# Nanobody mutations against a Streptomyces transcriptional regulator

The nanobody covered a mostly helical surface of a Streptomyces transcriptional regulator, comprising a stretch near the target's C-terminus and a patch nearer its N-terminus. All structures and binding changes were computational predictions, not measurements.

Target sequence: MAQRRHDPNVCGVTAAIAVIEGKWKTTLLWQLESGPHRPAELRRRVPGLTEKVLTQALREMEADGLVDRRVYDVLPLKTEYSLTPFGRDLAEALSPLSDWGHRRLDRLAHDAADTREATAS

Starting nanobody sequence: QVQLQESGGGLVQAGGSLRLSCAAAGRTEDLVAMGWFRQAPGKEREFVGTMAWFRNKAYYADSVKGRFIISRDNAKNTVYLQMNSLKPEDTAVYYCAATSFEWETGKITIYWGQGTQVTVSS

The predicted pose of the binder on its target:
């Protein structure tokens, strides 16, 4: 059975999106911009993120070359994650898109204020 | 199902400063932004600024850039608005707004506080 190949018609944006897909990877990317963090610290910073989901996301990001995992040989055993240079390049590349997304959220809030209804239904 | 509590409003002379705070409670795990709008008498509610939650980046309306600073408490769901060099035209009710994004449905919900009065006298 043949492995999937990179589609020659896929643009670079599509390829970049593939490594950040899912609910948590962009948020983790932003949290790691400030420096190395232990998994427990990341969970504290990101409400709703379970240990199982965090572990899976970090391992996928490691496999994609975005984060480094460092294990300290101390007691108790200590693990930290940090961005690779490649991961940091991706975070910088995503910055204008993040700005655009938040401008969209601001426009939605303004439109809701104009109609005097902004709560979920 | 997010409740917002503003505080810190009041009366201040032109050139003065005030700091507003807004705390979010309830189901806050989907919050992606918190920020501020204001409404002067007889005018429509207008955007003041917002904090992108996980990126920790603030965005401002042009009318307040350089004078207002949004910050947050990383340990709490709390955003602050530091208002400096206040002018009479900053007089308004200031409303906290919080934006929730539900990943699985794509649903965006905007929650509003009750508002806090800021009055800037000349």
């Amino acid at each position: 059975m043949a492995q999937r190949r990179h589609d020659p018609n896929v643009c670079g944006v599509t390829a970049a999106i593939a490594v950040i897909e899912g609910k948590w990877k962009t948020t983790l990317l932003w949290q790691l911009e400030s420096g190395p963090h232990r998994p427990a610290e990341l969970r504290r910073r990101v409400p709703g993120l379970t240990e199982k989901v965090l572990t899976q996301a970090l391992r996928e990001m490691e496999a994609d070359g975005l984060v480094d995992r460092r294990v300290y040989d101390v007691l108790p055993l200590k693990t930290e994650y940090s961005l690779t240079p490649f991961g940091r390049d991706l975070a910088e590349a995503l910055s204008p898109l993040s700005d655009w997304g938040h401008r969209r959220l601001d426009r939605l809030a303004h439109d809701a204020a104009d109609t005097r209804e902004a709560t979920a239904s | 199902q997010v409740q917002l509590q503003e505080s810190g409003g009041g009366l201040v002379q032109a050139g003065g400063s005030l700091r507003l705070s807004c705390a979010a409670a309830g189901r806050t795990e989907d919050l992606v932004a918190m920020g501020w709008f204001r409404q002067a008498p007889g005018k429509e509610r207008e955007f003041v600024g917002t904090m992108a939650w996980f990126r920790n980046k603030a965005y401002y309306a042009d009318s307040v850039k350089g004078r207002f600073i949004i910050s947050r408490d990383n340990a709490k769901n709390t955003v602050y608005l530091q208002m400096n060099s206040l002018k009479p035209e900053d007089t308004a009710v200031y409303y906290c707004a919080a934006t929730s994004f539900e990943w699985e449905t794509g649903k965006i919900t905007i929650y509003w506080g009750q508002g806090t009065q800021v009055t800037v006298s000349s």

Residues were numbered sequentially along each chain, not by an antibody scheme. Each nanobody mutant was built from and compared with the current lead, initially the starting design.

## T50K and G106K

Nanobody Thr50, in CDR2, rested against target Asp106, while Gly106, in CDR3, had no stable contact. Predicted binding improved, and the mutant became the current lead. In a shifted pose, Lys50 formed a salt bridge with target Asp106 and hydrogen bonds to His102, including its backbone. Lys106 remained unengaged, so Lys50 was the likelier contributor, although neither mutation was tested alone.

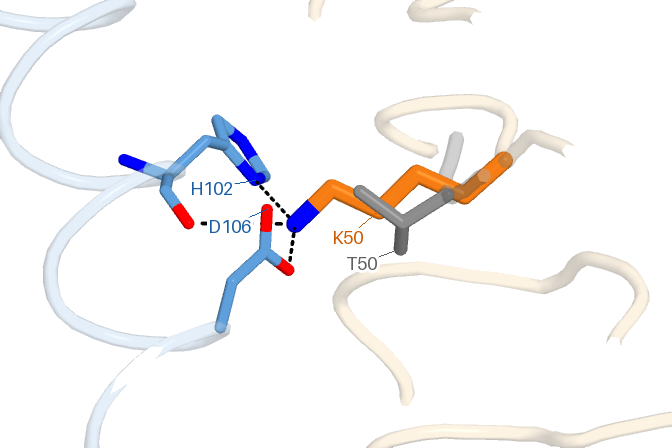
T50K beside target His102 and Asp106, with the old side chain gray, the new one orange and target residues blue. Here and below, any dashes link polar atoms that lie close in one sampled model; the text counts only contacts that most of the models share.

## K50T and R55G

Nanobody Lys50 engaged target His102 and Asp106. Arg55, also in CDR2, lay against target Trp30, hydrogen-bonded to Ser95 and Ser98, and paired with Asp99. The mutant was far inferior by the score. It could not be placed reliably, plausibly because two charged anchors had disappeared together.

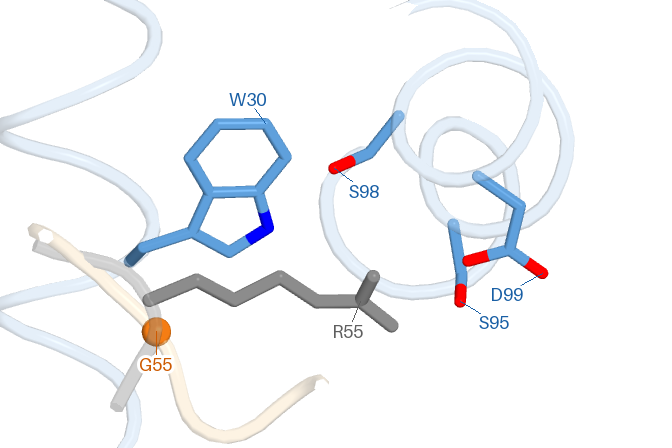
R55G with target Trp30, Ser95, Ser98 and Asp99.

## E29N and Y59E

Nanobody Glu29, in CDR1, touched target Pro47; Tyr59, in CDR2, lay against target Asp99 and His102 and hydrogen-bonded to the former. Predicted binding was weaker. Asn29 met target Gly48, Glu59 sat near target Asp106, and nanobody Arg55 lost its bond to the Ser95 backbone. Repulsion between the carboxylates and loss of the tyrosine's contacts were plausible causes.

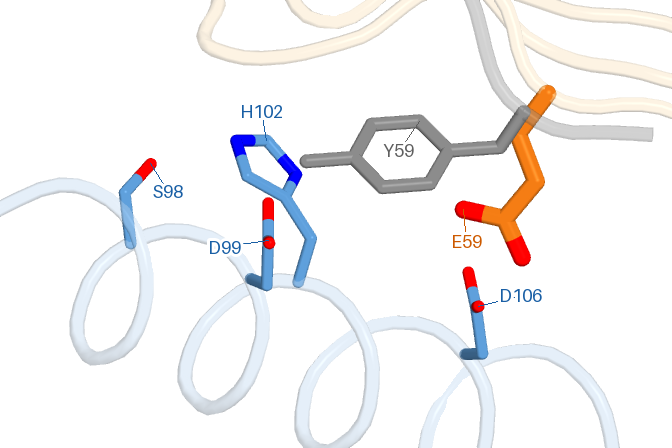
Y59E with target Ser98, Asp99, His102 and Asp106.

## Y59L

Nanobody Tyr59, which contacted target Asp99 and His102, was replaced on its own. This reduced predicted binding. Leucine still touched His102 but no longer engaged Asp99, suggesting that hydrophobic contact could not substitute for tyrosine's reach and hydroxyl group.

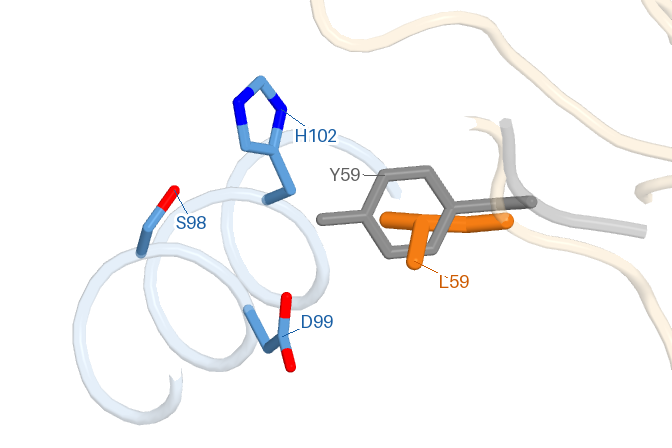
Y59L with target Ser98, Asp99 and His102.

## F54I

In CDR2, nanobody Phe54 contacted target Thr27, Val46 and Pro47 and made a backbone hydrogen bond to Gln31. The mutant was superior by the score and became the current lead. Ile54 kept Thr27 and the Gln31 bond, exchanging Val46 and Pro47 for target Trp30. The pose shifted, costing nanobody Asp30 its salt bridge with Lys23 and Arg55 its bond to the Ser95 backbone. A snugger fit of the smaller, branched side chain may have outweighed those losses.

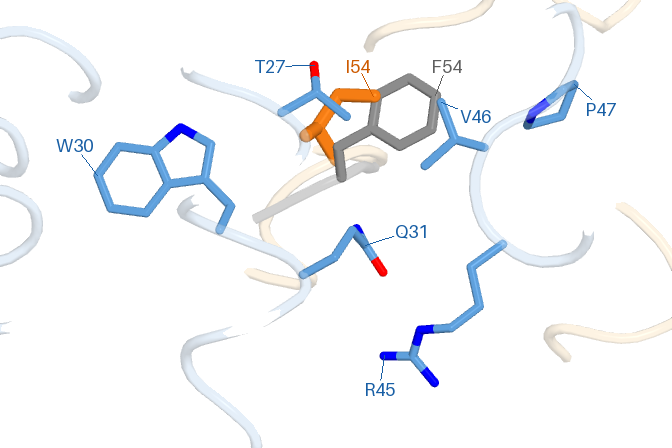
F54I with target Thr27, Trp30, Gln31, Val46 and Pro47.

## K50L and I110D

Nanobody Lys50 bonded to target His102 and Asp106, and Ile110, in CDR3, rested on target Ala109. Predicted binding fell sharply, and no dependable pose emerged. Leucine could not reproduce lysine's polar bonds, and aspartate introduced charge at a nonpolar contact; either could have been responsible.

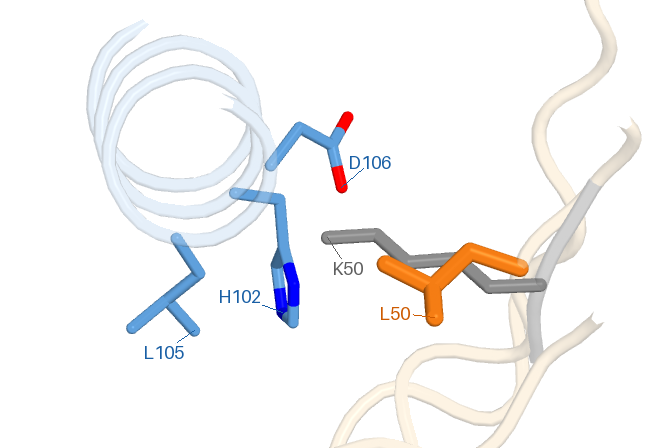
K50L, overlaid on the earlier design's pose, with target His102, Leu105 and Asp106.

## R55G and Y59F

Nanobody Arg55 contacted target Trp30, Ser95 and Ser98, and both it and Tyr59 bonded to target Asp99. Tyr59 also touched His102. Predicted binding was much weaker, with the complex's arrangement left uncertain. Removing the arginine side chain and tyrosine hydroxyl eliminated two partners for Asp99, which probably contributed.

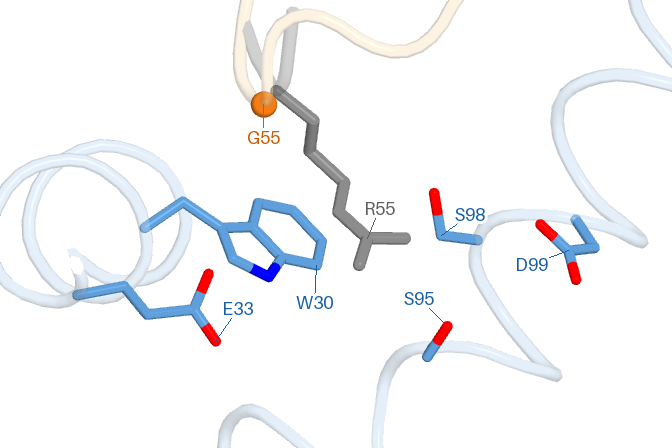
R55G with target Trp30, Glu33, Ser95, Ser98 and Asp99.

## A52F and Y59H

Nanobody Ala52, in CDR2, touched target His102, as did Tyr59 alongside its bond to Asp99. By the score, the mutant was markedly inferior. Phe52 reached target His102 and Leu105, but His59 only grazed His102. Nanobody Lys50 lost its hydrogen bonds to His102, and framework Phe47 left target Asp106. Crowding by Phe52 and loss of the tyrosine may have outweighed gains that included a salt bridge from Arg55 to target Glu33.

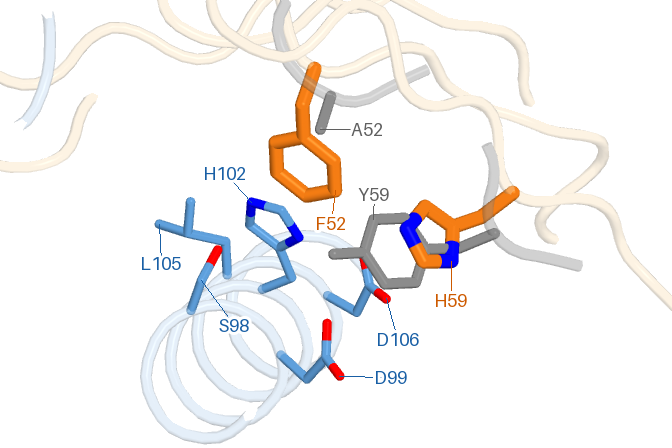
A52F and Y59H with target Asp99, His102, Leu105 and Asp106.

## A33S

Nanobody Ala33, in CDR1, made only marginal contact with target His102. Predicted binding was essentially unchanged, and the current lead was retained. Serine's contact was equally faint, so its hydroxyl apparently added little.

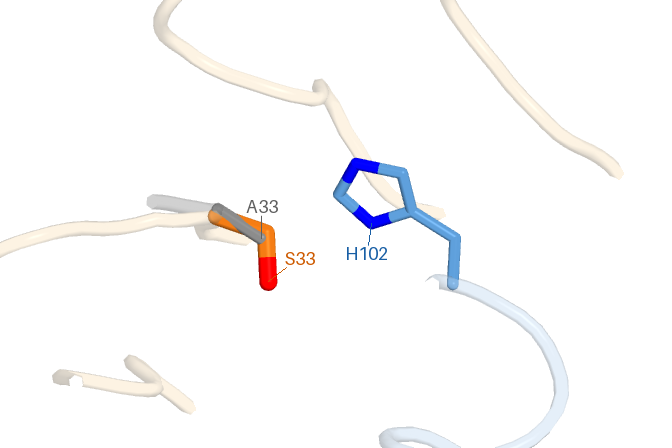
A33S beside target His102.

## D30E and Y59L

Nanobody Asp30, in CDR1, brushed target Lys23, while Tyr59 engaged target Asp99 and His102. Predicted binding was reduced. Glu30 found no lasting partner, and Leu59 retained only His102. Nanobody Ile54, Arg55 and Ile108 also lost contacts, although framework Arg45 gained a backbone hydrogen bond to target His110. Y59L had already been unfavorable alone and could have explained the decline.

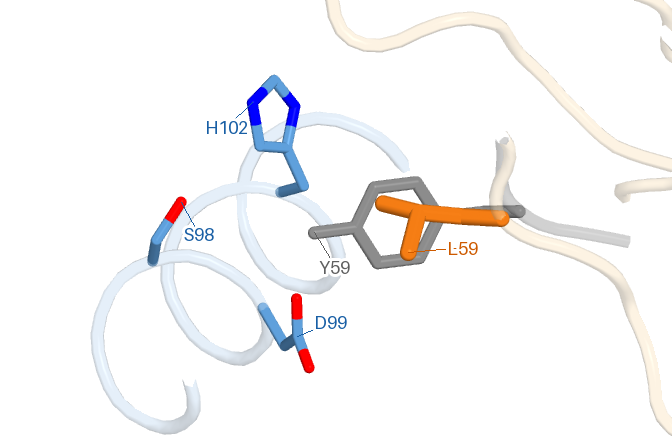
Y59L with target Ser98, Asp99 and His102.

## E29R

Nanobody Glu29 now lay at the fringe of the interface, just reaching target Pro47. The mutant was about level with the current lead by the score and was not carried forward. Arginine likewise only skimmed Pro47, suggesting that charge mattered little here.

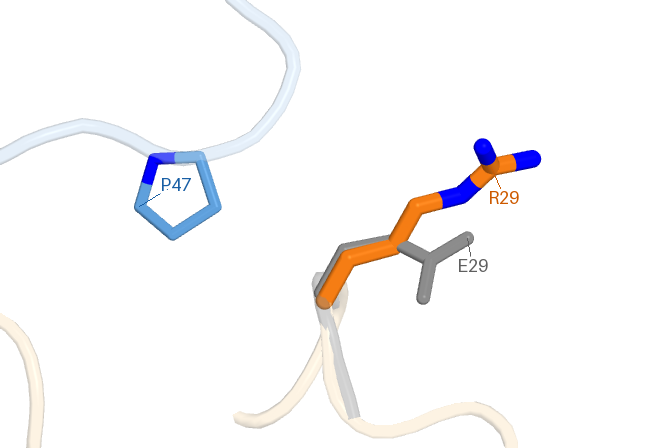
E29R beside target Pro47.

## K57H and K106M

Nanobody Lys57, in CDR2, formed a salt bridge with target Asp99, whereas Lys106 had no persistent contact. Weaker binding was predicted. Neither replacement engaged the target, and nanobody Tyr59 no longer lay closely against Asp99. Losing the salt bridge was the likelier cause, since histidine is shorter than lysine and mostly neutral.

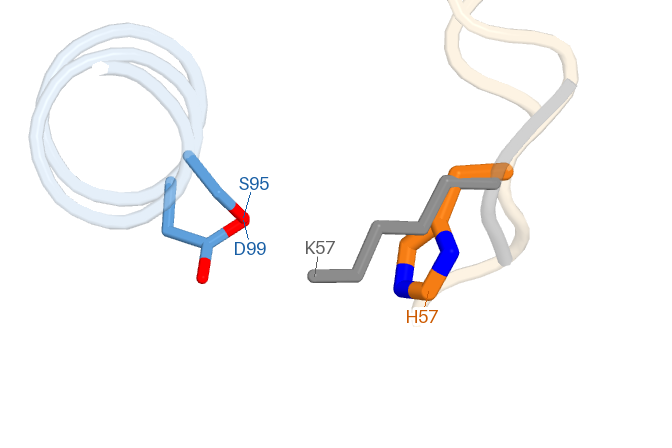
K57H with target Ser95 and Asp99.

## R55L and I108W

Nanobody Arg55 contacted target Trp30, Ser95, Ser98 and Asp99; Ile108, in CDR3, nestled against target Leu105 and Leu108. Predicted binding was greatly reduced, and no binding orientation was convincing. Leucine lacked arginine's polar group, and tryptophan may have been too bulky for the leucine patch, but the effects could not be separated.

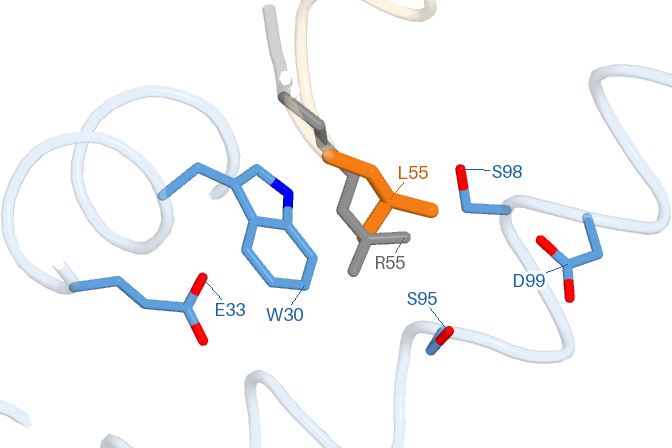
R55L with target Trp30, Glu33, Ser95, Ser98 and Asp99.

## W103D and T109N

In CDR3, nanobody Trp103 covered target Gly22 and Lys23, while Thr109 had no regular partner. The mutant proved far inferior by the score. Asp103 touched only Lys23, without forming a salt bridge, and Asn109 stayed unengaged. Nanobody Ile110 gained target Leu108, while Arg55 lost Ser98. Removal of the broad aromatic surface probably mattered most, though an effect of Asn109 on loop shape remained possible.

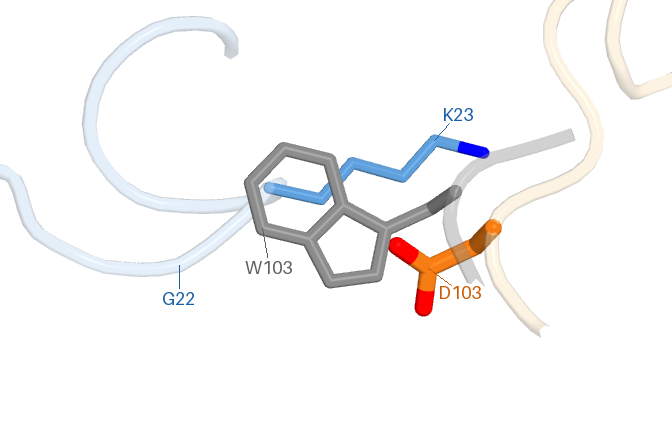
W103D with target Gly22 and Lys23.

## W53F and T99P

Nanobody Trp53, in CDR2, made no sustained contact, and Thr99, in CDR3, rested on target Leu105. Predicted binding was stronger, making this mutant the current lead. Phe53 remained unengaged and Pro99 kept Leu105. Nanobody Val32 gained contact with Leu105 and framework Phe37 with His110, while Arg55 lost Ser98 and its Asp99 salt bridge. Proline may have stiffened CDR3 against the hydrophobic patch, but neither mutation was isolated.

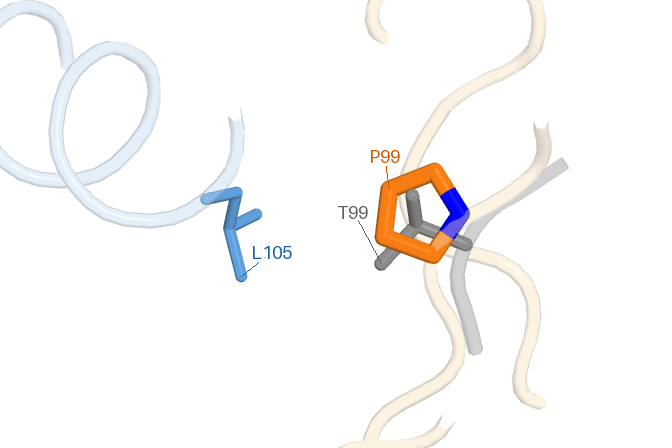
T99P beside target Leu105.

## R55L and I108Y

Nanobody Arg55 still touched target Trp30 and hydrogen-bonded to Ser95, and Ile108 contacted target Leu105 and Leu108. A large drop in predicted binding followed, leaving no credible pose. As with the earlier tryptophan, a large aromatic at position 108 may have fitted poorly, or losing arginine may have sufficed.

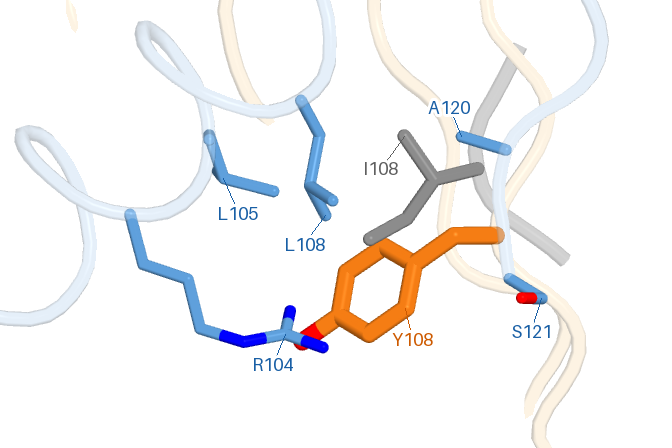
I108Y with target Arg104, Leu105, Leu108, Ala120 and Ser121.

## V32N

Nanobody Val32, in CDR1, sat against target Leu105. The mutant was inferior by the score. Asn32 made only glancing contact with target His102 and Leu105, although nanobody Arg45 gained a backbone hydrogen bond to His110. A polar amide probably suited the leucine surface less well than valine.

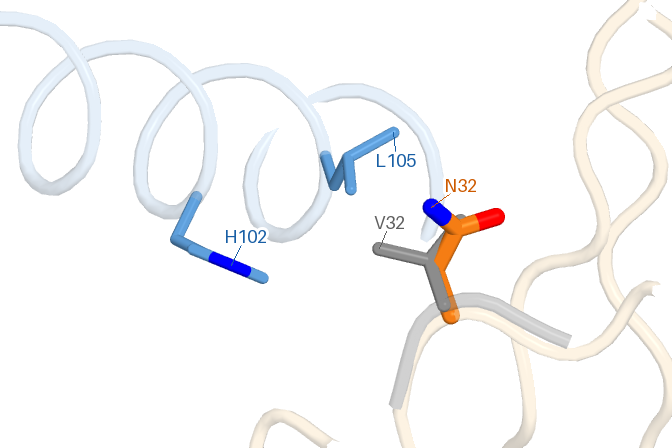
V32N with target His102 and Leu105.

## The final design and the target's preferences

The best design carried T50K, W53F, F54I, T99P and G106K. It was far superior to the start by the score, with a moderately confident predicted interface.

Final nanobody sequence: QVQLQESGGGLVQAGGSLRLSCAAAGRTEDLVAMGWFRQAPGKEREFVGKMAFIRNKAYYADSVKGRFIISRDNAKNTVYLQMNSLKPEDTAVYYCAAPSFEWETKKITIYWGQGTQVTVSS

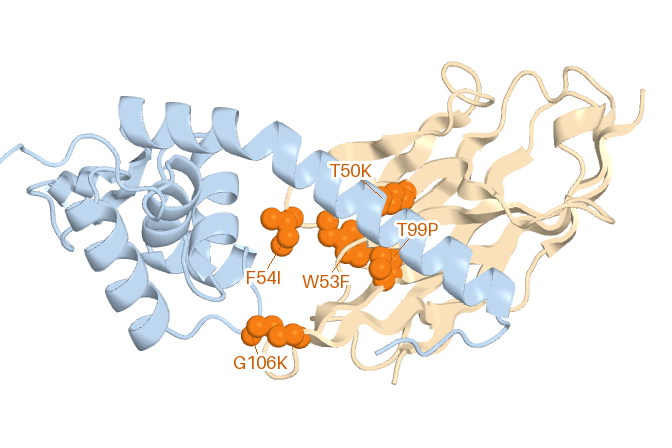
The final complex, with the target pale blue, the nanobody pale orange and side chains differing from the start as orange spheres.

The predictions favored positive charges and hydrogen-bond donors along the target's acidic helical face: nanobody Lys50 for Asp106 and His102, and Lys57 and Tyr59 for Asp99. They also favored keeping Arg55 beside target Trp30 and Ser95. Every mutant lacking it fared far worse, though each carried a second mutation.

Elsewhere, the preferred contacts were mostly compact and nonpolar: nanobody Ile54 at target Thr27 and Trp30, Val32, Pro99 and Ile108 around Leu105, and Ile110 at Ala109. Nanobody Trp103 supplied a broad ring over target Gly22 and Lys23, while positions 29 and 33 tolerated the substitutions tried.

Single mutations argued against leucine at nanobody position 59 and asparagine at 32. Less directly, paired mutations argued against bulky aromatics at 52 and 108, acidic side chains at 59, 103 and 110, and removing the positive charge at 50, 55 or 57.